# Design review: an antibody Fv against the RNA-binding protein JIR001_01680

The site on the bacterial RNA-binding protein JIR001_01680 posed a mixed chemical problem. A glycine-containing loop offered backbone groups for hydrogen bonding, while acidic, basic and hydrophobic side chains lay close together on and around it. A binder had to cover the nonpolar surface without leaving polar groups buried and unpaired.

Target sequence, possibly a single domain of the protein: MLYEKVKQATNMVIGTKQTKKAIEQGKAQEVIVAKDADDKVTAPIISMCRDRGIAVVHVDSMRELGKACGIEVGAAAVAILK

Starting Fv: VH: QVQLQESGPGLVKPSETLSLTCTVSGFSASTSSIHWVRQAPGKGLEWLGVIHKTGYINYNTPFTSRLTISVDTSKNQFSLKLSSVTAADTAVYYCARLLDWVLTHWGQGTLVTVSS VL: EIVLTQSPDFQSVTPKEKVTITCRASQSVGDLLHWYQQKPDQSPKLLIKHASTLQSGIPSRFSGSGSGTDFTLTINSLEAEDAATYYCQQMQQGPVTFGQGTKLEIK

Backbone model:
């Protein structure tokens, strides 16, 4: 169920840097972060979302998140856009 | 039989835009993720970016302001444009097909030289 | 980003010898670690996928092992045509990264 939202999203960015950019630009509606990603990668993203009132969803693995996005590369974070 | 073939100008002047195409056969561009990788003479492999089979695009950080990757599914053709080139962009450029989490098929590569 | 460090950078080897090349990842990549061979003036060629699975058409003298952060490519009884540069590459996390390469030459 967690990954179905990602699979059905029609407008998103994939990856840590694109997710940060979308947050900074006010374009991110919701952010998904993988629990097995390095905290050095994910903690800044979570903090940015908290400061801006953006919902954060935690999922279990980078591999499954990338798979759900259809990209066949693991992903630490994605942002669903407004 | 799966094949990828890069084509491009060979020589590009500094500050201009490098434009490449990757023509594919044996699979559909509409269902495939294509990665772009380059290699400066005598150097290692450098990942540039990907257009995913979903249509989403990721660029490697150093290239985000200069690189454009696209697809024309009706022509089974992927494209790469790199603007504002310098001598540092001289390299062999490859396109590669992603299958089952692996870059399984690579084009032959095309050398692009940036020189006055 | 995940950094892949290969060892050695260069090795001069005698035919029939066993060759071992290592790849260390800065963080776990599970089994999403692949090995490529590149001969002069050629494109990279997939040798080993998912750490240890031999790609179809690759001679059985090539093998891969490891998981997580430490990986090994082994060439058992080196042949002259194995003179090439070898790269590891990870797919666990974007951006996609390659090791710096290991060049093998034949004595």
């Amino acid at each position: 169920m967690l990954y179905e939202k990602v699979k059905q999203a029609t407008n998103m960015v994939i990856g840590t840097k694109q997710t940060k950019k979308a947050i900074e630009q006010g374009k991110a509606q919701e952010v998904i972060v993988a629990k097995d990603a390095d905290d050095k990668v994910t903690a800044p993203i979570i903090s940015m979302c908290r400061d801006r009132g953006i919902a954060v969803v935690h999922v279990d693995s980078m591999r499954e998140l990338g798979k759900a996005c259809g990209i066949e590369v693991g992903a630490a974070a994605v942002a669903i856009l407004k | 039989q799966v094949q990828l073939q890069e084509s491009g100008p060979g020589l590009v002047k500094p500050s201009e835009t490098l434009s490449l195409t990757c023509t594919v056969s044996g699979f559909s561009a509409s269902t495939s993720s294509i990665h772009w990788v380059r290699q400066a003479p005598g150097k290692g492999l450098e990942w540039l970016g990907v257009i995913h089979k979903t249509g989403y695009i990721n660029y490697n950080t150093p290239f985000t302001s200069r690189l454009t990757i696209s697809v024309d599914t009706s022509k089974n053709q992927f494209s790469l444009k790199l603007s504002s080139v310098t001598a540092a962009d001289t390299a062999v450029y490859y396109c590669a097909r992603l299958l089952d989490w692996v870059l399984t098929h690579w084009g032959q590569g095309t050398l692009v030289t940036v020189s006055s | 980003e995940i950094v892949l460090t290969q060892s050695p950078d260069f090795q001069s080897v005698t035919p029939k010898e066993k060759v071992t090349i290592t790849c260390r990842a800065s963080q776990s990549v599970g089994d999403l670690l692949h090995w490529y061979q590149q001969k002069p003036d050629q494109s990279p060629k997939l040798l080993i996928k998912h750490a240890s699975t031999l790609q179809s058409g690759i001679p059985s003298r090539f093998s891969g092992s490891g998981s997580g952060t430490d990986f090994t490519l082994t060439i058992n009884s080196l042949e002259a045509e194995d003179a090439a540069t070898y790269y590891c590459q990870q797919m666990q996390q974007g951006p996609v990264t390659f090791g710096q390469g290991t060049k093998l030459e034949i004595k």

All structures and binding outcomes described here were computed, and none was measured in an experiment. Numbering is sequential along each chain. Binder residues are marked VH or VL, and unmarked residues belong to the target.

In the starting model, CDR-H2 reached from the strand around Ile14 to the loop at Gly70 to Glu72. CDR-H3 lay against that loop and the helix bearing Arg63, CDR-L1 met Arg63, and CDR-L3 hydrogen-bonded to the backbone of Gly74. Each candidate was built on the current lead, the best design up to that point, and compared with it.

## CDR-H2 and CDR-H3 along the target loop

Candidate 1 carried VH Thr54Asn/Leu99Glu. The threonine, in CDR-H2, had rested against Gly70, and the leucine, in CDR-H3, had only grazed Glu72. Predicted binding was stronger, and this design became the current lead.

VH Asn54 formed a hydrogen bond to the backbone of Cys69, while VH Glu99 stayed at the fringe of Glu72. Elsewhere, VH Tyr56 exchanged Met12 for Val13 and gained a hydrogen bond to the Ile14 backbone, VL Gln27 reached Asp38, and VH Trp101 lost its backbone hydrogen bond to Glu72. An amide suits exposed backbone, which made the asparagine a plausible source of the gain, but the two mutations were not separated.

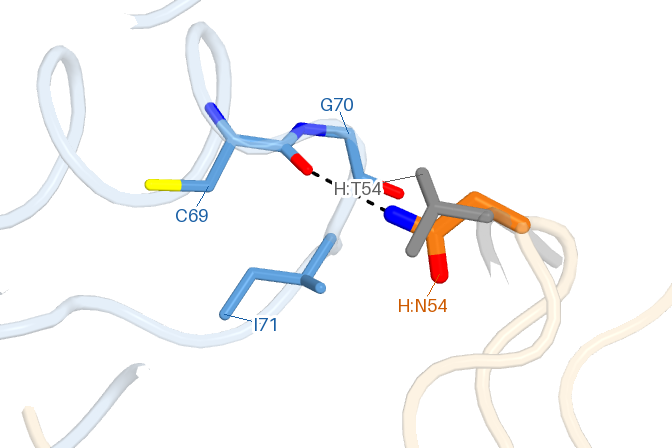
VH Thr54Asn beside target Cys69, Gly70 and Ile71, with the old side chain in gray, the new one in orange and the target residues in blue. Only one of the repeated predictions is pictured each time, with dashes for its possible hydrogen bonds; the text follows the consensus of the predictions, so the two can differ.

Candidate 2 introduced VH Trp101Ala in CDR-H3, where the tryptophan had lain against Arg63, Glu72 and Val73. The calculation strongly disfavored it, and the current lead was kept. No reliable binding pose emerged. A methyl group probably could not replace the broad indole surface that had spanned the target's helix and loop.

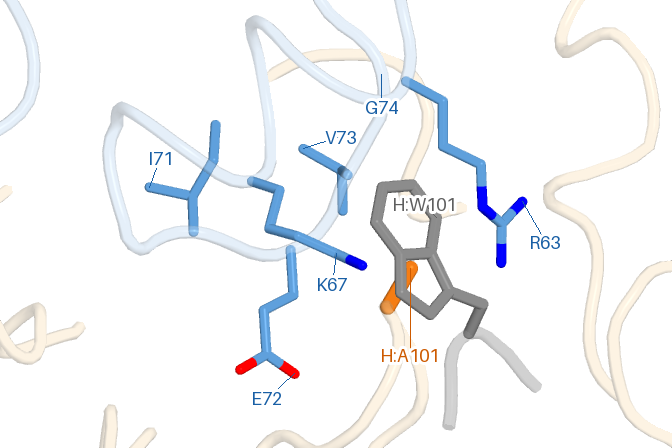
VH Trp101Ala with target Arg63, Lys67 and Ile71 through Gly74.

Candidate 3 made the CDR-H3 mutation VH Glu99Tyr, replacing a glutamate that had only marginal contact with Glu72. Predicted binding was essentially unchanged, and the glutamate stayed. The tyrosine was just as peripheral. Leucine, glutamate and tyrosine had all merely brushed the target, suggesting that this side chain contributed little directly.

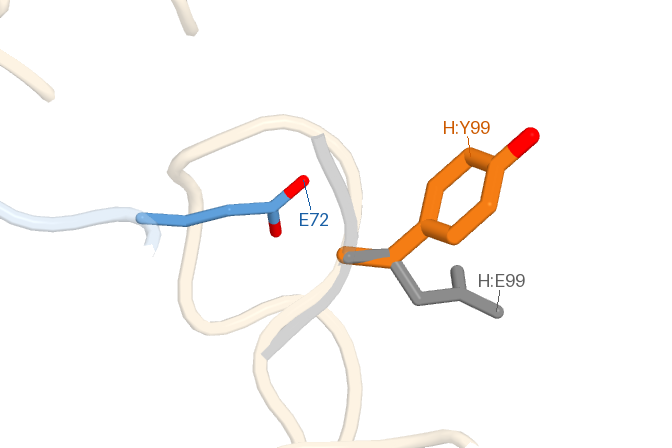
VH Glu99Tyr with target Glu72.

## Around Arg63 and the heavy-chain loops

Candidate 4 combined VH Ile57Gly with VL Asp31Glu. In the current lead, the CDR-H2 isoleucine had no persistent target contact, whereas the CDR-L1 aspartate formed a salt bridge with Arg63. The pair was predicted to weaken binding greatly and was dropped.

The complex could not be modelled with confidence, so the cause remained open. Glycine may have loosened the backbone between VH Tyr56 and VH Asn58, both of which bonded to Ile14. The glutamate kept its charge but may have fitted poorly with its extra length.

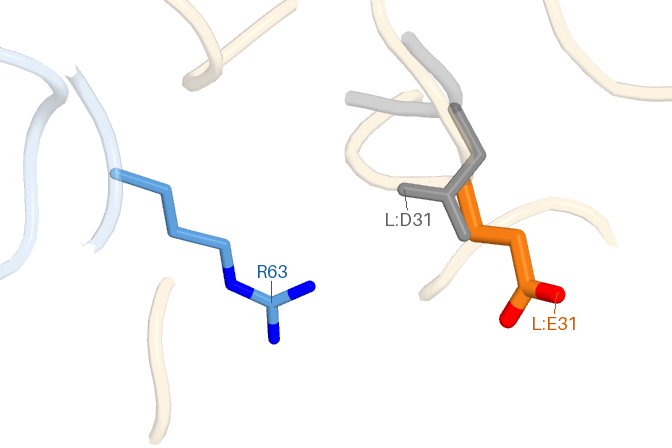
VL Asp31Glu with target Arg63.

Candidate 5 paired VH Asp100Asn with VL Asp31Gly. The CDR-H3 aspartate had skimmed Glu72, and the CDR-L1 aspartate had been paired with Arg63. The calculation showed no clear preference, and neither mutation was carried forward.

VH Asn100 still only skimmed Glu72, and VL Gly31 made no lasting contact. The salt bridge thus seemed dispensable, as solvent-exposed ion pairs often are, although removing a negative charge near Glu72 could have offset its loss.

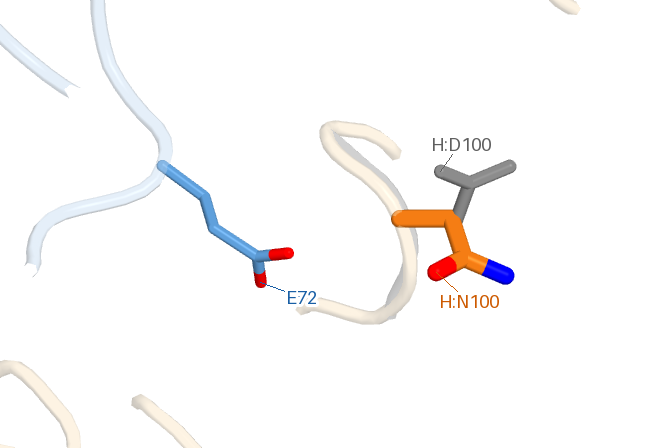
VH Asp100Asn with target Glu72.

Candidate 6 tested VH Asn54Asp, at the CDR-H2 residue that hydrogen-bonded to the Cys69 backbone. Predicted binding was far weaker, so the asparagine remained. There was no dependable pose to inspect, but the chemistry suggested a reason. Aspartate has nearly the shape of asparagine, yet it is charged and cannot donate a side-chain hydrogen bond to a backbone carbonyl. Both asparagine and the original threonine were neutral and able to donate.

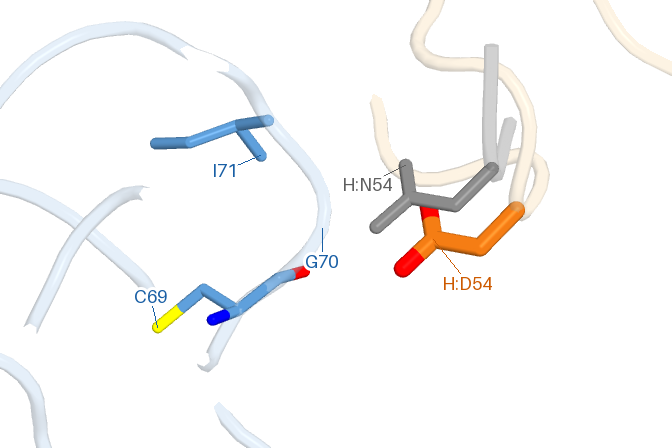
VH Asn54Asp with target Cys69, Gly70 and Ile71.

Candidate 7 carried VL Leu32Ser in CDR-L1, where the leucine had leaned on Arg63. It was predicted to impair binding and was set aside. The serine made no stable target contact, and VL Gln27 lost its contact with Asp38. The leucine had probably covered the aliphatic part of the arginine, which a short polar side chain could not do.

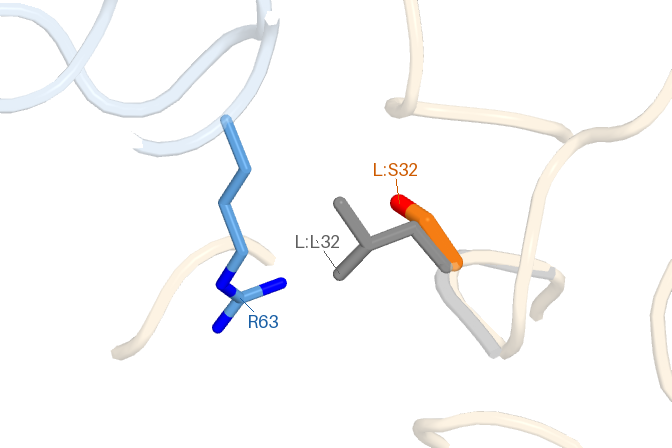
VL Leu32Ser with target Arg63.

## CDR-L3 and the surface around Gly74

Candidate 8 joined VH Asn58Val to VL Met91Trp. The CDR-H2 asparagine had hydrogen-bonded to the Ile14 backbone. The CDR-L3 methionine had sat against Val73, with its own backbone bonded to that of Gly74. Together the mutations were predicted to diminish binding sharply, and both were discarded.

No trustworthy pose was found. Valine has no side-chain group for hydrogen bonding, and tryptophan may have been too bulky to let the two backbones meet at Gly74. Either change could have been responsible.

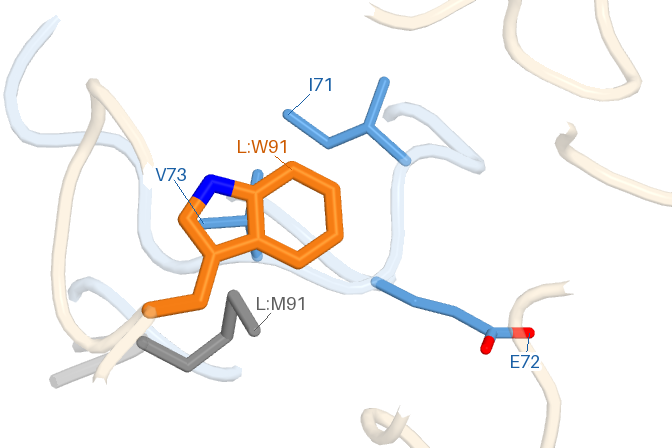
VL Met91Trp with target Ile71, Glu72 and Val73.

Candidate 9 introduced VL Ser52Thr/Gln93Met. The serine, in CDR-L2, had no regular contact with the target, and the glutamine, in CDR-L3, had touched Met62. This pair was predicted to boost binding substantially, and the candidate became the current lead.

VL Met93 kept the Met62 contact and also reached Ala76, while VL Thr52 remained out of steady contact. A flexible nonpolar side chain plausibly suited this hydrophobic patch better than an amide did. The contacts pointed to the methionine, though an indirect contribution from the threonine could not be excluded.

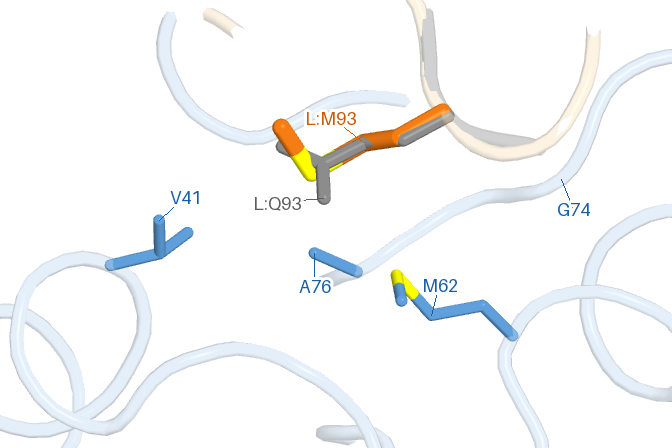
VL Gln93Met with target Val41, Met62, Gly74 and Ala76.

Candidate 10 carried VL Asp31Ala/Met93Ile, replacing the salt-bridge partner of Arg63 and the methionine that lay on Met62 and Ala76. It was heavily disfavored by the calculation, and the current lead stood.

VL Ala31 had no consistent target contact, VL Ile93 still touched Met62 and Ala76, and VH His52 lost its contact with Val73. Because losing the salt bridge had been tolerated in candidate 5, the stiffer, beta-branched isoleucine was a reasonable suspect: it may have met the same residues with a poorer fit. Neither mutation was tested alone, however.

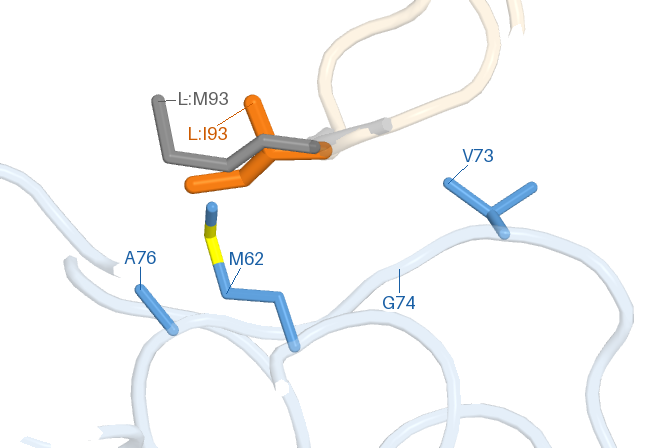
VL Met93Ile with target Met62, Val73, Gly74 and Ala76.

## The CDR-L1 and CDR-H1 loops

Candidate 11 placed VL Gly30Ser in CDR-L1, at a glycine with no sustained target contact. Predicted binding stayed about level, and the mutation was not adopted. The serine did form a hydrogen bond to Arg63. That bond may have done little more than replace the ones both groups made with water.

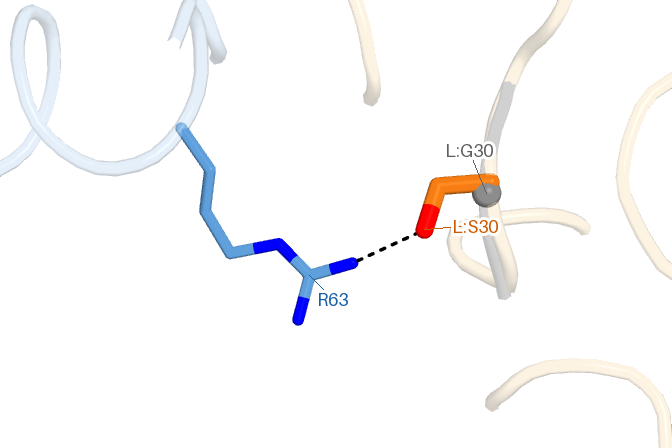
VL Gly30Ser with target Arg63.

Candidate 12 made VH Ser32Ala in CDR-H1, where the serine had not steadily engaged the target. The change was roughly neutral in the calculation, and the serine was retained. Alanine did not engage the target either, so the hydroxyl appeared to matter little to the interface.

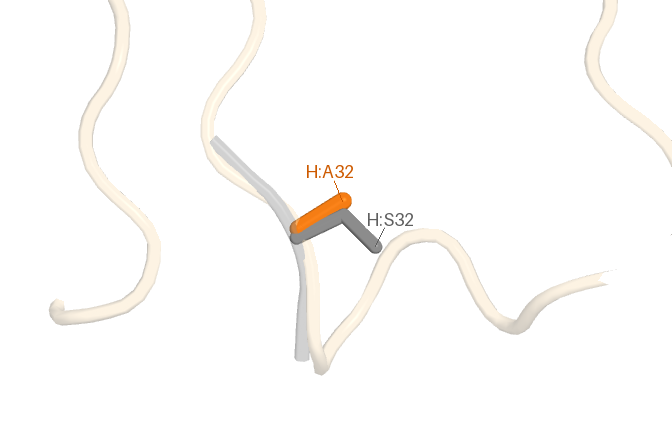
VH Ser32Ala, with no target residue near enough to be drawn.

## CDR-H3, CDR-H2 and the Arg63 contacts

Candidate 13 combined VH Trp101Arg with VL Leu32Trp. In the current lead, the tryptophan covered Arg63, Lys67, Glu72, Val73 and Gly74, and the leucine flanked Arg63. Predicted binding was much weaker, and the pair was rejected.

The model gave no convincing pose. Although arginine might have paired with Glu72, it would also have brought positive charge toward Arg63 and Lys67, and the new VL tryptophan may have crowded the same region. The result agreed with candidate 2 in suggesting a need for the indole at VH position 101, without isolating it.

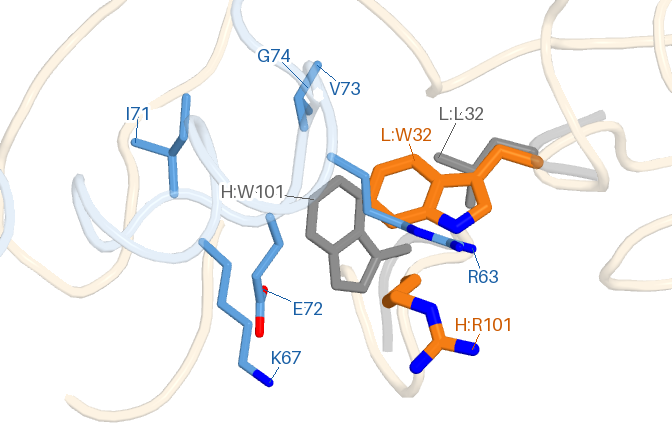
VH Trp101Arg and VL Leu32Trp with target Arg63, Lys67 and Ile71 through Gly74.

Candidate 14 tested VH Leu103Ile, at a CDR-H3 leucine that had no persistent target contact. The mutation was predicted to improve binding and was taken into the current lead. The isoleucine likewise stayed out of steady contact, and VH Asn54 lost a hydrogen bond that it had been making to the Gly70 backbone. The contacts did not explain the gain, and an effect on the shape of CDR-H3 was only a possibility.

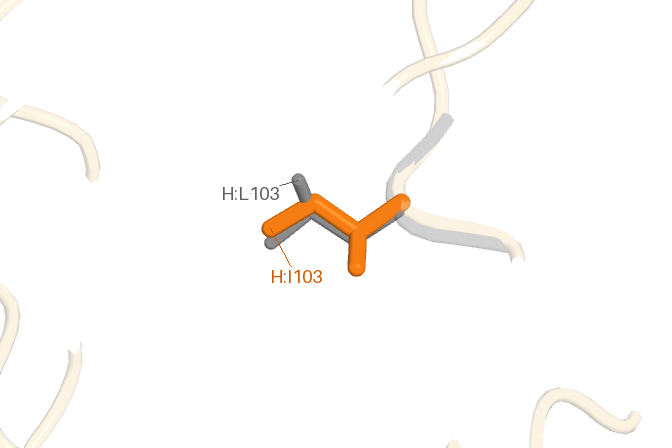
VH Leu103Ile, with no target residue close enough to be shown.

Candidate 15 paired VH His52Val with VL Asp31Trp. The CDR-H2 histidine had rested on Ile71 and Val73, and the aspartate had formed the salt bridge with Arg63. The combination was predicted to impair binding severely and was not kept.

No pose could be assigned with confidence. Valine may have been too short to replace the histidine ring against the loop, or tryptophan too large for the space beside Arg63. The two effects could not be told apart.

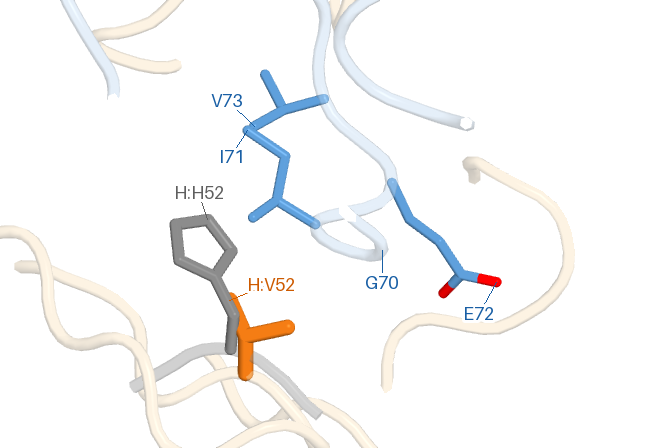
VH His52Val with target Gly70, Ile71, Glu72 and Val73.

## The whole interface

The best design overall was candidate 14, carrying VH Thr54Asn/Leu99Glu/Leu103Ile and VL Ser52Thr/Gln93Met. Its predicted binding was far stronger than that of the starting Fv, and its interface was modelled with confidence.

Final Fv: VH: QVQLQESGPGLVKPSETLSLTCTVSGFSASTSSIHWVRQAPGKGLEWLGVIHKNGYINYNTPFTSRLTISVDTSKNQFSLKLSSVTAADTAVYYCARLEDWVITHWGQGTLVTVSS VL: EIVLTQSPDFQSVTPKEKVTITCRASQSVGDLLHWYQQKPDQSPKLLIKHATTLQSGIPSRFSGSGSGTDFTLTINSLEAEDAATYYCQQMQMGPVTFGQGTKLEIK

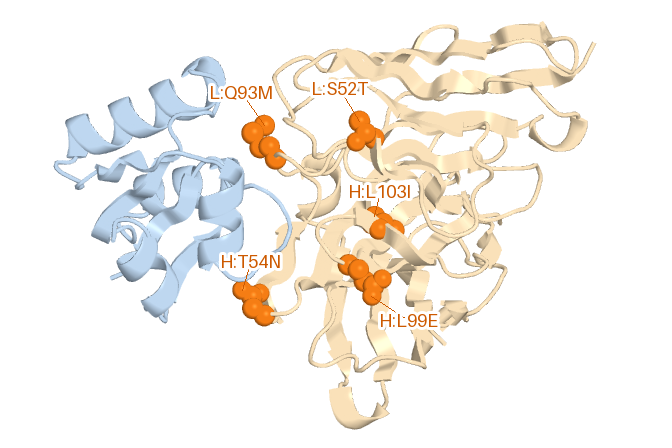
The whole final complex, with the target in pale blue, the binder in pale orange and the side chains that differ from the start as orange spheres.

The predictions favored a binder that paired with the target's exposed backbone and covered the side chains around it. In CDR-H2, this meant a neutral hydrogen-bond donor, VH Asn54, facing Cys69, with VH Tyr56 and VH Asn58 bonded to Ile14. In CDR-L3, the backbone of VL Met91, VL Gln92 and VL Gly94 held Gly74. Between these regions, the ring of VH His52 lay on Ile71 and Val73, and VH Lys53 formed a salt bridge with Glu72 that was never tested.

For packing, the calculation preferred the large aromatic VH Trp101 across the helix and loop, and the nonpolar VL Leu32 against Arg63. It probably also favored the flexible VL Met93 on Met62 and Ala76, and it preferred isoleucine at VH position 103 for reasons that remained unclear. The single mutations at VH positions 32 and 99 and VL position 30 made little difference.

The predictions argued most directly against a negative charge at VH position 54 and against small side chains at VH position 101 or VL position 32. Paired mutations gave less certain warnings against glycine at VH position 57, valine at VH positions 52 and 58, arginine at VH position 101, isoleucine at VL position 93, and tryptophan at VL positions 31, 32 and 91.